Nanobody mutations against an Ancylostoma Rab-GAP TBC protein

The target is a Rab-GAP TBC domain-containing protein from Ancylostoma.

Target sequence: MCRFTEIFPDCRKLAKLLDNKKSVPELESFMTLYCKKRNVDYKKDSGWIVVLEKILKFDLPPEHLFNVFFAFTTKYIPKETKENAQIYDLFRLLLQYHDPQISSHLDSLKYSPYCYASLWFSTILAGSVDDAVCKALWELYIEKGDPFLIFYMALVLVINARDQLLQVGLEHRESLGPRN

Starting nanobody, numbered sequentially along the chain: DVQLVESGGGLVQPGGSLRLSCAASGRTISDYAMGWFRQAPGKAREFVVAIGWDGRTLDAVSLEGRFTISRDNAKNTVYLQINSLRPEDTAVYYCASIRYPSDPLAIILGNLDYWGQGTLVTVSS

Folding the sequences together gives this model.
């Protein structure tokens, strides 16, 4: 039901977002080297381009770029972020422990953690919070190295929104086809 | 380069109906969560209704189902149908969206990257 990754920016869009400070072949070469070093295929639905965009906008020295990107995407993005990944079961349990009312309410809306948190996990909140907040979080990641930090931040995001979330409900589940 | 432009606001009598439009440019709206918010004079901006990429919708329960979101992908436009209008619905209505594909909960939980300039709805006799 939930879909989020097939329309992430590609390297062409990234080059434009960076005012062409990096060329498309340069960005594609970067991602090719990254994939080869990790021994993985490129995944359009990974959020990697979004993470790279933010790292480049945070004006890190070029000699650190690859190592920072590599560390963020291998240590801080969960290995599995697709639907049915165990991280969403863990997150649901953590939310239920800390705020059972909001956990139950989200269940009644039929929104699993995958539906609302998958982007958060796959991009380390890039684009989901203000850039200043994102930069502060990523600096904390660099300082502490705690791979569970994203879980704590995701809990904070949901619990801080509890009053708004409790005030919403399903309007209608009419036909999805004719109105798309 | 994403732009959202609301239209359709105006003066309406209590009990009437009105349809607002939010025309989008710079992206194809069918893949994104879109939402409507409103801000009455002297009040904070509040959530009205949202629609996700799969057509699922969420609304503010306090609005008693009087507000319905829909979209027309061919026109790249989102609509807000407002029924049984009341004087307390007088507000500037805003269309909003986020940068990435998402479900309607993202409109409530996320940082909203794109906002229209708003369209005024006035409900008076």
């Amino acid at each position: 039901m939930c879909r989020f990754t097939e329309i992430f920016p590609d390297c062409r869009k990234l080059a434009k977002l960076l005012d062409n400070k990096k060329s498309v072949p340069e960005l594609e070469s970067f991602m090719t080297l990254y994939c080869k070093k990790r021994n993985v295929d490129y995944k359009k639905d990974s959020g990697w381009i979004v993470v790279l965009e933010k790292i480049l906008k945070f004006d890190l020295p070029p000699e650190h770029l690859f190592n920072v990107f590599f560390a963020f995407t291998t240590k801080y993005i969960p290995k599995e972020t697709k639907e049915n990944a165990q991280i969403y079961d863990l997150f649901r349990l953590l939310l239920q422990y800390h705020d059972p009312q909001i956990s139950s309410h989200l269940d009644s809306l039929k929104y699993s953690p995958y539906c609302y948190a998958s982007l958060w996990f796959s991009t380390i909140l890039a684009g989901s919070v203000d850039d200043a907040v994102c930069k502060a979080l990523w600096e904390l990641y660099i300082e502490k190295g705690d791979p569970f930090l994203i879980f704590y931040m995701a809990l904070v995001l949901v619990i801080n929104a509890r009053d708004q979330l409790l005030q919403v409900g399903l309007e209608h589940r009419e036909s999805l086809g004719p109105r798309n | 380069d994403v732009q959202l432009v609301e239209s359709g606001g105006g003066l309406v009598q209590p009990g009437g109906s009105l349809r607002l439009s939010c025309a989008a440019s710079g992206r194809t709206i069918s893949d994104y969560a879109m939402g409507w918010f409103r801000q009455a004079p002297g009040k904070a901006r509040e959530f009205v209704v949202a629609i996700g990429w799969d057509g699922r919708t969420l609304d503010a329960v306090s609005l008693e189902g009087r507000f319905t979101i829909s979209r027309d992908n061919a026109k790249n436009t989102v609509y807000l149908q407002i029924n049984s209008l009341r004087p307390e619905d007088t507000a500037v209505y805003y269309c909003a969206s986020i940068r990435y594909p998402s479900d309607p909960l993202a409109i409530i939980l996320g940082n909203l990257d794109y906002w229209g300039q708003g369209t005024l709805v006035t409900v008076s006799s």

All structures and binding effects here are computed predictions that experiments would have to confirm.

Step 1. Asp54→Arg in CDR2 and Tyr100→Phe in CDR3 leave predicted affinity about level. Position 54 only grazes the target with either charge. Phe100 keeps the tyrosine's packing on target Leu119 and Gly127 but loses Val50, suggesting that the hydroxyl matters little here. The starting design remains the template, the best design so far, on which new mutations are made.

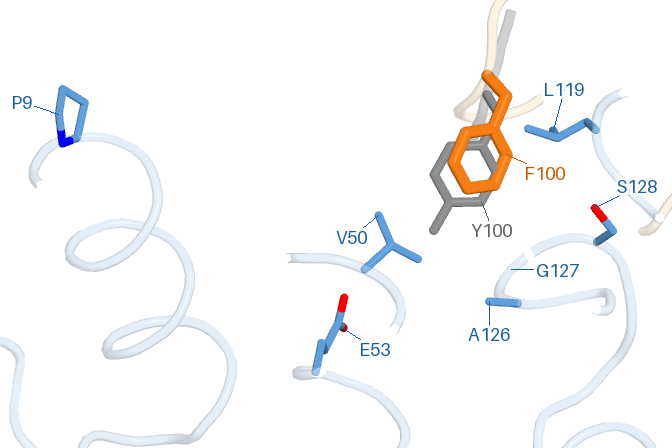
Tyr100→Phe, with the old side chain gray, the new one orange, and target residues including Val50, Leu119 and Gly127 blue. Dashes in these pictures mark polar contacts in a single prediction; the discussion ignores those that don't recur across predictions.

Step 2. Asp54→Leu in CDR2 and Leu109→Asp in CDR3 are predicted to weaken binding greatly and are dropped. In the template, binder Leu109 rests against target Tyr116, Trp120 and Leu165. The variant has no reliable pose, but a carboxylate would plausibly be costly on this hydrophobic patch. Leu54 may also contribute.

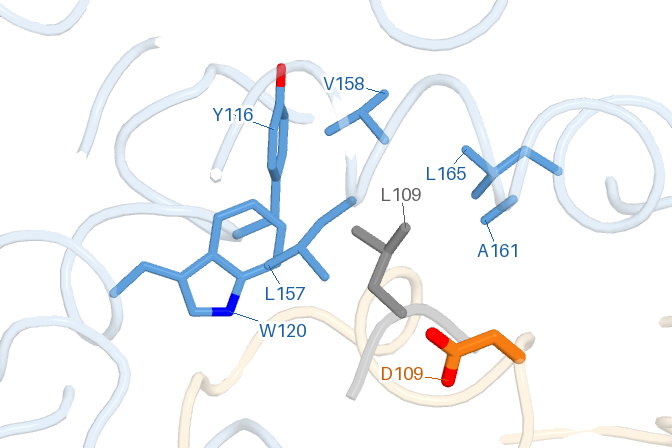
Leu109→Asp laid onto the template's pose, beside target Tyr116, Trp120 and Leu165.

Step 3. With Pro101→Gly in CDR3, the nanobody is predicted to bind more tightly. Proline's packing on target Ile7 gives way to a hydrogen bond from the glycine backbone to target Glu6. Glycine's flexibility and free amide may allow this. Nearby, binder Asp103 trades packing on target Cys115 for a hydrogen bond to target Tyr111. This variant becomes the template.

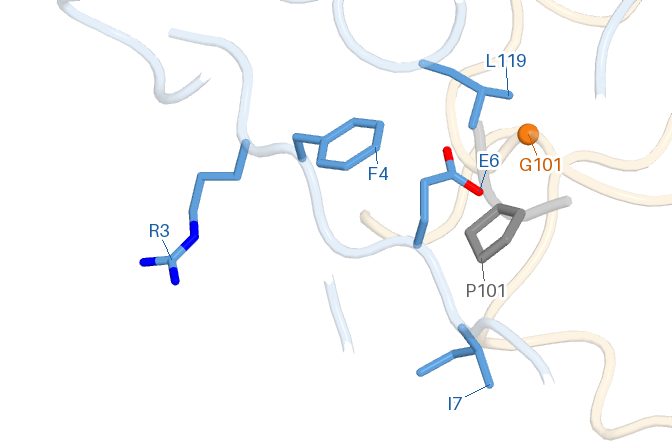
Pro101→Gly near target Glu6 and Ile7.

Step 4. Asn111→Tyr in CDR3 makes little difference to predicted binding. The asparagine only brushes the target, whereas the tyrosine packs on target Val129 and Asp130 and forms a backbone hydrogen bond with Ser128. Binder Leu105 loses target Leu165, possibly offsetting the gain. The template stays.

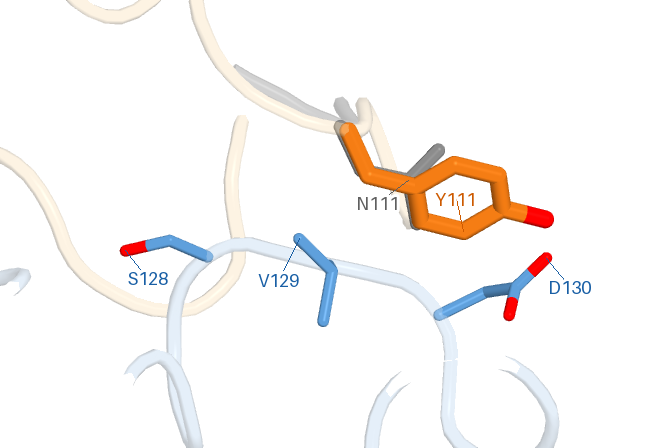
Asn111→Tyr beside target Ser128, Val129 and Asp130.

Step 5. Asp54→Leu and Leu58→Ser, both in CDR2, make the nanobody far less likely to bind, by the model. Asp54 is peripheral, while Leu58 sits against target Tyr111, Val168 and Leu170, a surface that small, polar serine would cover poorly. No dependable pose emerges, and Leu54 also appears in step 2, so either mutation could be responsible. Neither is kept.

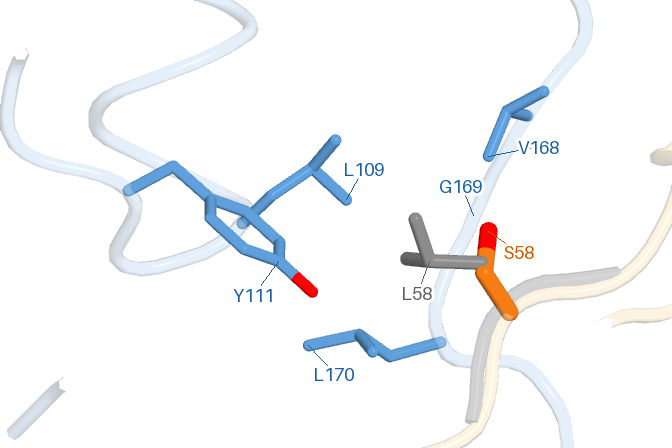
Leu58→Ser laid onto the template's pose, near target Tyr111, Val168 and Leu170.

Step 6. Predicted affinity holds steady with Asp59→Thr in CDR2 and Ile108→Val in CDR3. Thr59 preserves the backbone hydrogen bond with target Gly169 and removes a negative charge beside target Glu171. Val108 still contacts target Val168. Relieving the repulsion seems insufficient in this pairing, and the template is unchanged.

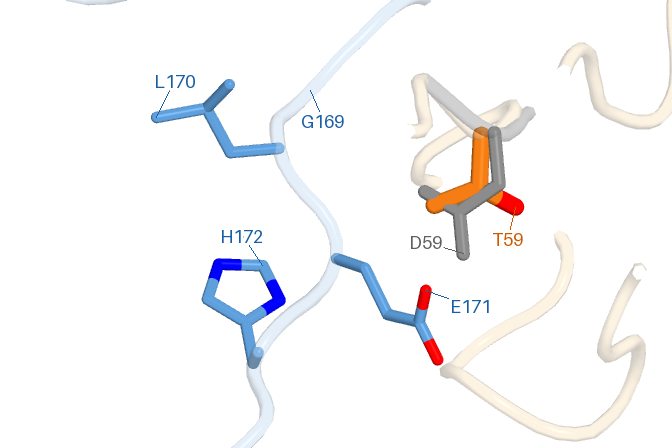
Asp59→Thr beside target Gly169 and Glu171.

Step 7. Leu105→Asn and Leu109→Ile in CDR3 give much lower predicted affinity and are discarded. Asn105 stays on target Tyr111 and Tyr116 and hydrogen-bonds to the latter's backbone, but loses Leu165. Ile109 exchanges target Tyr116 for Leu157, and the nanobody shifts. A polar amide probably suits this greasy surface poorly, though the isoleucine may share the blame.

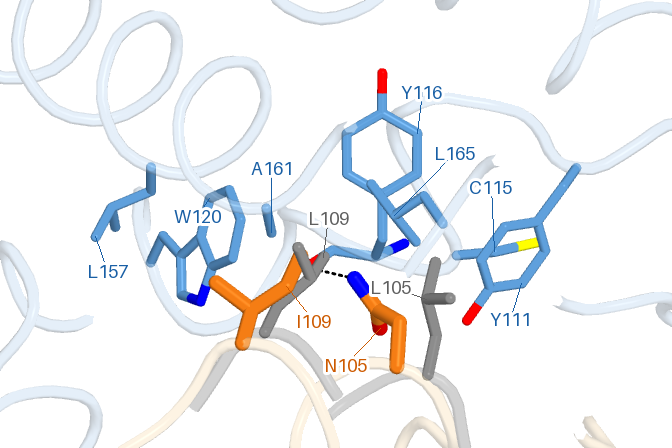
Leu105→Asn and Leu109→Ile among target Tyr111, Tyr116, Trp120 and Leu165.

Step 8. Pro104→Ile and Leu109→Ile in CDR3 are predicted to weaken binding, so the template stands. Ile104 packs on target Tyr111, which proline hardly reaches, but binder Asp103 loses its hydrogen bond there. Ile109 again gives up target Tyr116 while gaining Leu157 and Ala161. Leucine's shape may fit better, although neither step isolates that mutation.

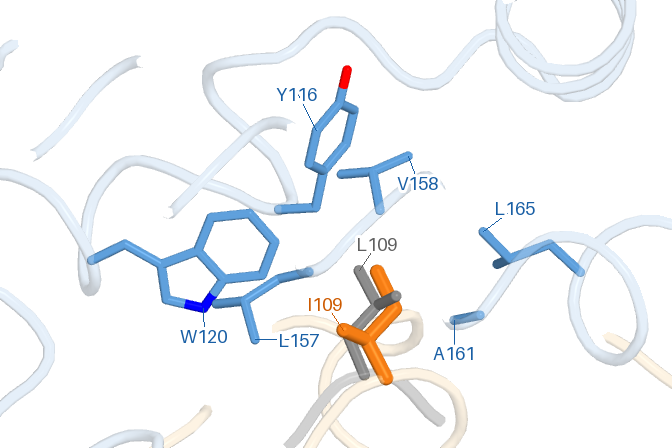
Leu109→Ile near target Tyr116, Trp120, Leu157 and Ala161.

Step 9. Asp59→Tyr in CDR2 and Asn111→Tyr in CDR3 are predicted to strengthen binding. Tyr59 keeps the backbone bond with target Gly169, removes the repulsion with Glu171, and lies along Gly169, Leu170 and Glu171. Binder Tyr111 repeats its contacts from step 4. Since it is neutral alone, the gain probably depends on Tyr59, by itself or in combination. Both enter the template.

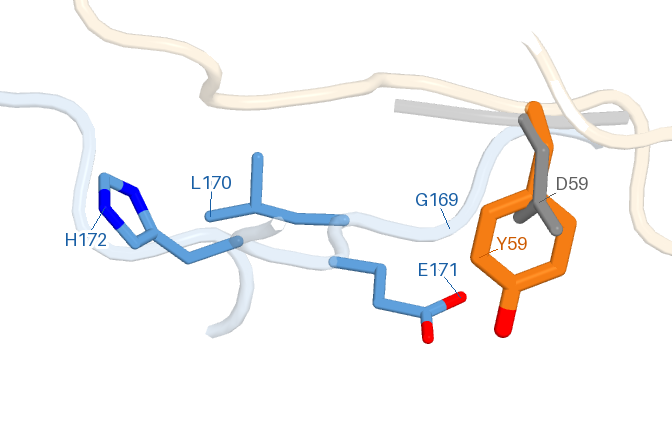
Asp59→Tyr beside target Gly169, Leu170 and Glu171.

Step 10. With Tyr32→Leu in CDR1 and Leu105→Ile in CDR3, predicted binding is essentially unchanged. Position 32 loses a marginal contact with target Ile7. Ile105 retains target Tyr111 and Tyr116 and adds Leu165, suggesting that another aliphatic residue is tolerated. Binder Asp31 gains a salt bridge to target Lys13, while binder Trp53 leaves target Arg3. Neither mutation is adopted.

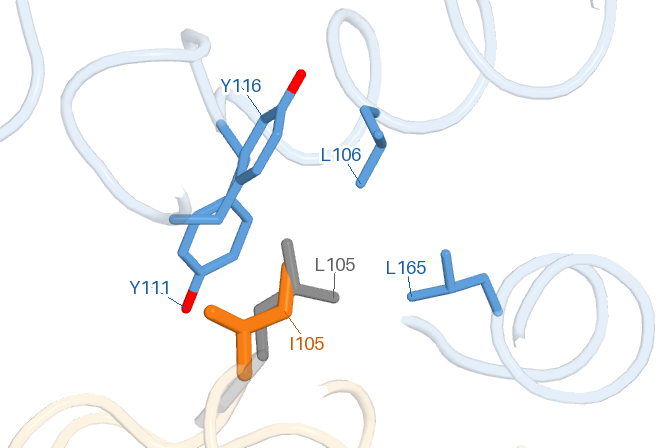
Leu105→Ile among target Leu106, Tyr111, Tyr116 and Leu165.

Step 11. Gly55→Asp in CDR2 and Tyr100→Asn in CDR3 lower predicted affinity and are set aside. Tyr100 contacts target Phe8, Pro9, Val50, Leu119 and Gly127 and hydrogen-bonds to Glu53, whereas the smaller asparagine keeps only Leu119. Binder Gly101 and Ser102 lose their bonds to target Glu6, and position 55 loses its backbone bond with target Arg173. The missing ring is a likely cause.

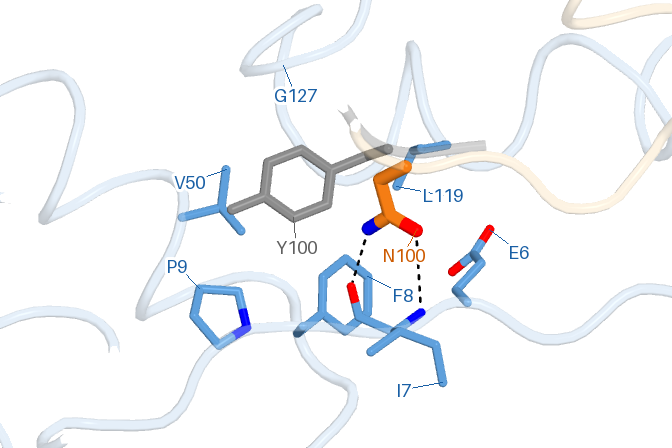
Tyr100→Asn near target Phe8, Pro9, Val50 and Leu119.

Step 12. Gly55→Asp in CDR2 and Ile108→Ala in CDR3 leave the nanobody about as likely to bind, by the model. Asp55 again loses target Arg173. Ala108 gives up packing on target Gln164, Leu165 and Val168, but its backbone bonds to Gln164. Asp55 being tolerated here points toward Asn100 as the main cost in step 11. The template holds.

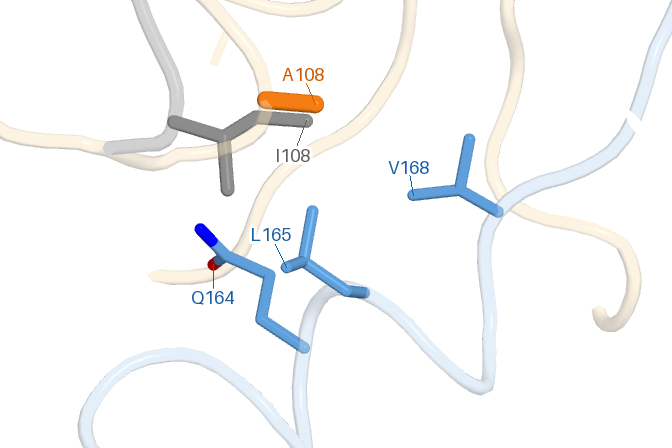
Ile108→Ala beside target Gln164, Leu165 and Val168.

Step 13. Carrying Arg56→Asp and Leu58→Gln in CDR2, the nanobody is predicted to bind more weakly. Position 56 exchanges target Met1, Leu170 and His172 for a hydrogen bond to target Tyr111 and a salt bridge with Arg173. The pose moves, and binder Gln58 and Tyr59 also lose target Leu170. The new polar contacts apparently cannot repay the lost packing, and the pair is dropped.

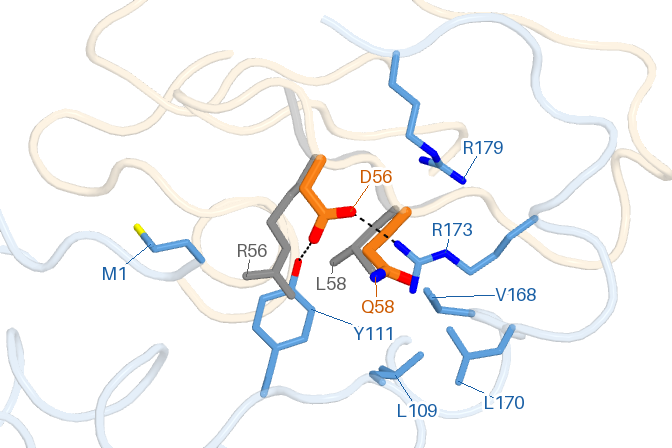
Arg56→Asp and Leu58→Gln near target Tyr111, Leu170 and Arg173.

Step 14. Arg56→Met in CDR2 and Asp103→Leu in CDR3 have no clear effect on predicted affinity. Met56 preserves arginine's packing on target Leu170 and His172, hinting that reach matters more than charge. Leu103 leaves target Tyr111 for Cys115, so the aspartate's hydrogen bond appears replaceable. The template is retained.

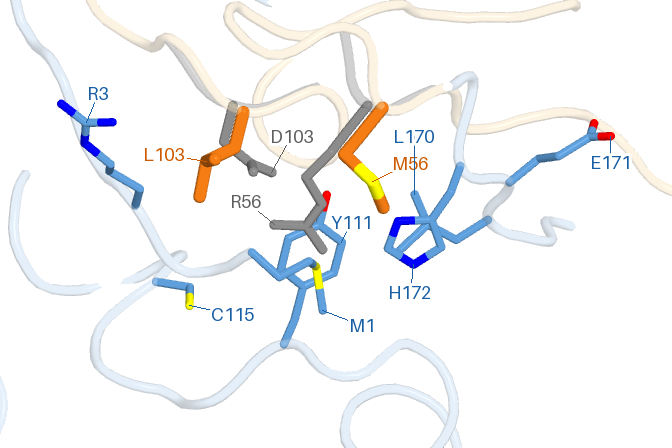
Arg56→Met and Asp103→Leu with target Tyr111, Cys115, Leu170 and His172.

Step 15. Predicted affinity is higher with Thr57→Arg in CDR2 and Gly110→Tyr in CDR3. Arg57 keeps the backbone pairing with target Glu171 but loses threonine's side-chain bond to it. Where glycine only skims target Ser128, Tyr110 packs against Tyr116, Leu119, Trp120 and Ser128 and hydrogen-bonds to the Tyr116 backbone. Filling this space probably drives the gain, though the mutations are not tested separately. Both join the template.

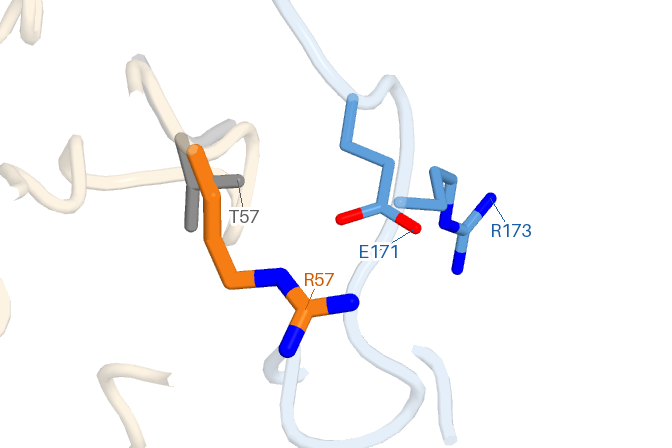
Thr57→Arg beside target Glu171 and Arg173.

Step 16. Leu58→Met in CDR2 and Leu109→Asp in CDR3 are predicted to weaken binding sharply and are rejected. Met58 keeps target Val168 and Leu170 and adds target Tyr111. Asp109 loses leucine's packing on target Tyr116, Trp120 and Leu165, and the nanobody shifts, shedding contacts near the target's N-terminus. As in step 2, charge on the hydrophobic patch is the likely problem.

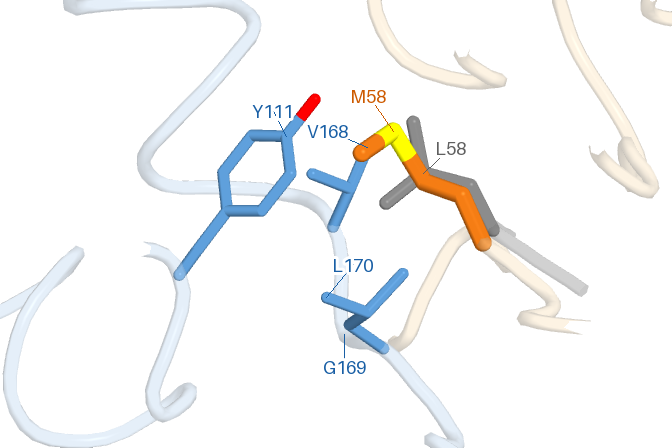
Leu58→Met near target Tyr111, Val168 and Leu170.

Step 17. Gly55→Arg and Leu58→Phe in CDR2 make binding less likely, by the model. Arg55, like glycine, scarcely meets the target. Phe58 keeps target Val168 and Leu170 and adds target Leu109, Tyr111 and Gly169. These broader contacts do not explain the decline, and the template stays.

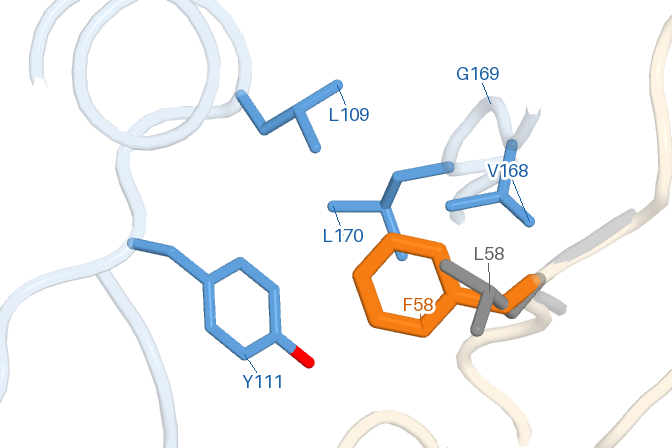
Leu58→Phe among target Leu109, Tyr111, Val168 and Leu170.

Step 18. Tyr59→His in CDR2 and Tyr100→Arg in CDR3 reduce predicted affinity and are not kept. His59 adds a hydrogen bond to target Gly169 but loses Leu170. Arg100 forms a salt bridge with target Glu53 but leaves Phe8, Pro9 and Gly127, and the pose changes. Polar gains again seem a poor exchange for packing, though neither mutation is isolated.

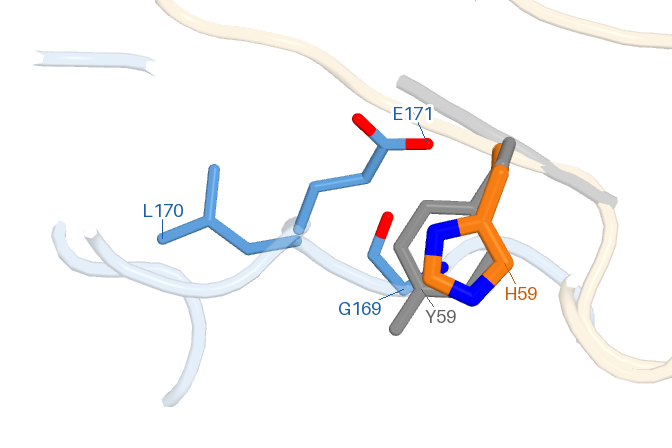
Tyr59→His beside target Gly169, Leu170 and Glu171.

The best design is the template from step 15, carrying Thr57→Arg, Asp59→Tyr, Pro101→Gly, Gly110→Tyr and Asn111→Tyr. It is predicted to bind far more tightly than the start, with a confidently modelled interface.

Final sequence: DVQLVESGGGLVQPGGSLRLSCAASGRTISDYAMGWFRQAPGKAREFVVAIGWDGRRLYAVSLEGRFTISRDNAKNTVYLQINSLRPEDTAVYYCASIRYGSDPLAIILYYLDYWGQGTLVTVSS

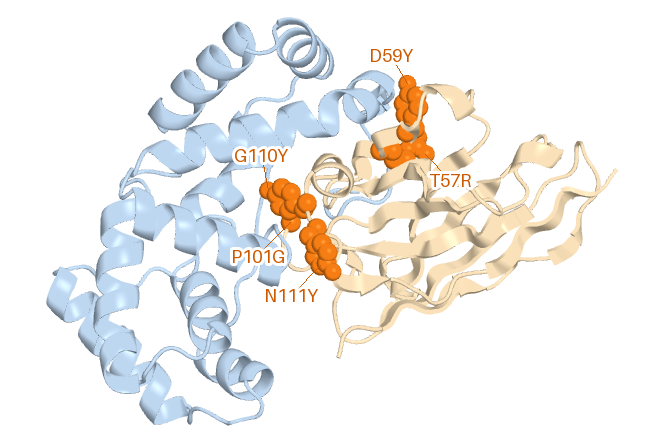
The final complex, with the target pale blue, the nanobody pale orange and the mutated side chains as orange spheres.

The predictions favor a CDR3 that covers the target's helical patch around Tyr116, Trp120 and Leu165, with leucine at binder position 109, leucine or isoleucine at 105, and probably tyrosine at 110. They also favor an aromatic ring at binder position 100 and glycine at 101, the only improvement made by a lone mutation. In CDR2, they favor backbone pairing from positions 57 and 59 to the target strand at Gly169 to Glu171, with binder Leu58 and Tyr59 covering target Leu170. Binder positions 103 and 108 appear more permissive.

The mutations to avoid, all inferred from paired changes, are aspartate or isoleucine at binder position 109, asparagine at 105, and loss of the ring at 100. Every variant replacing Leu58 also has lower predicted affinity. On this target, a new hydrogen bond or salt bridge is not predicted to make up for losing the central hydrophobic packing.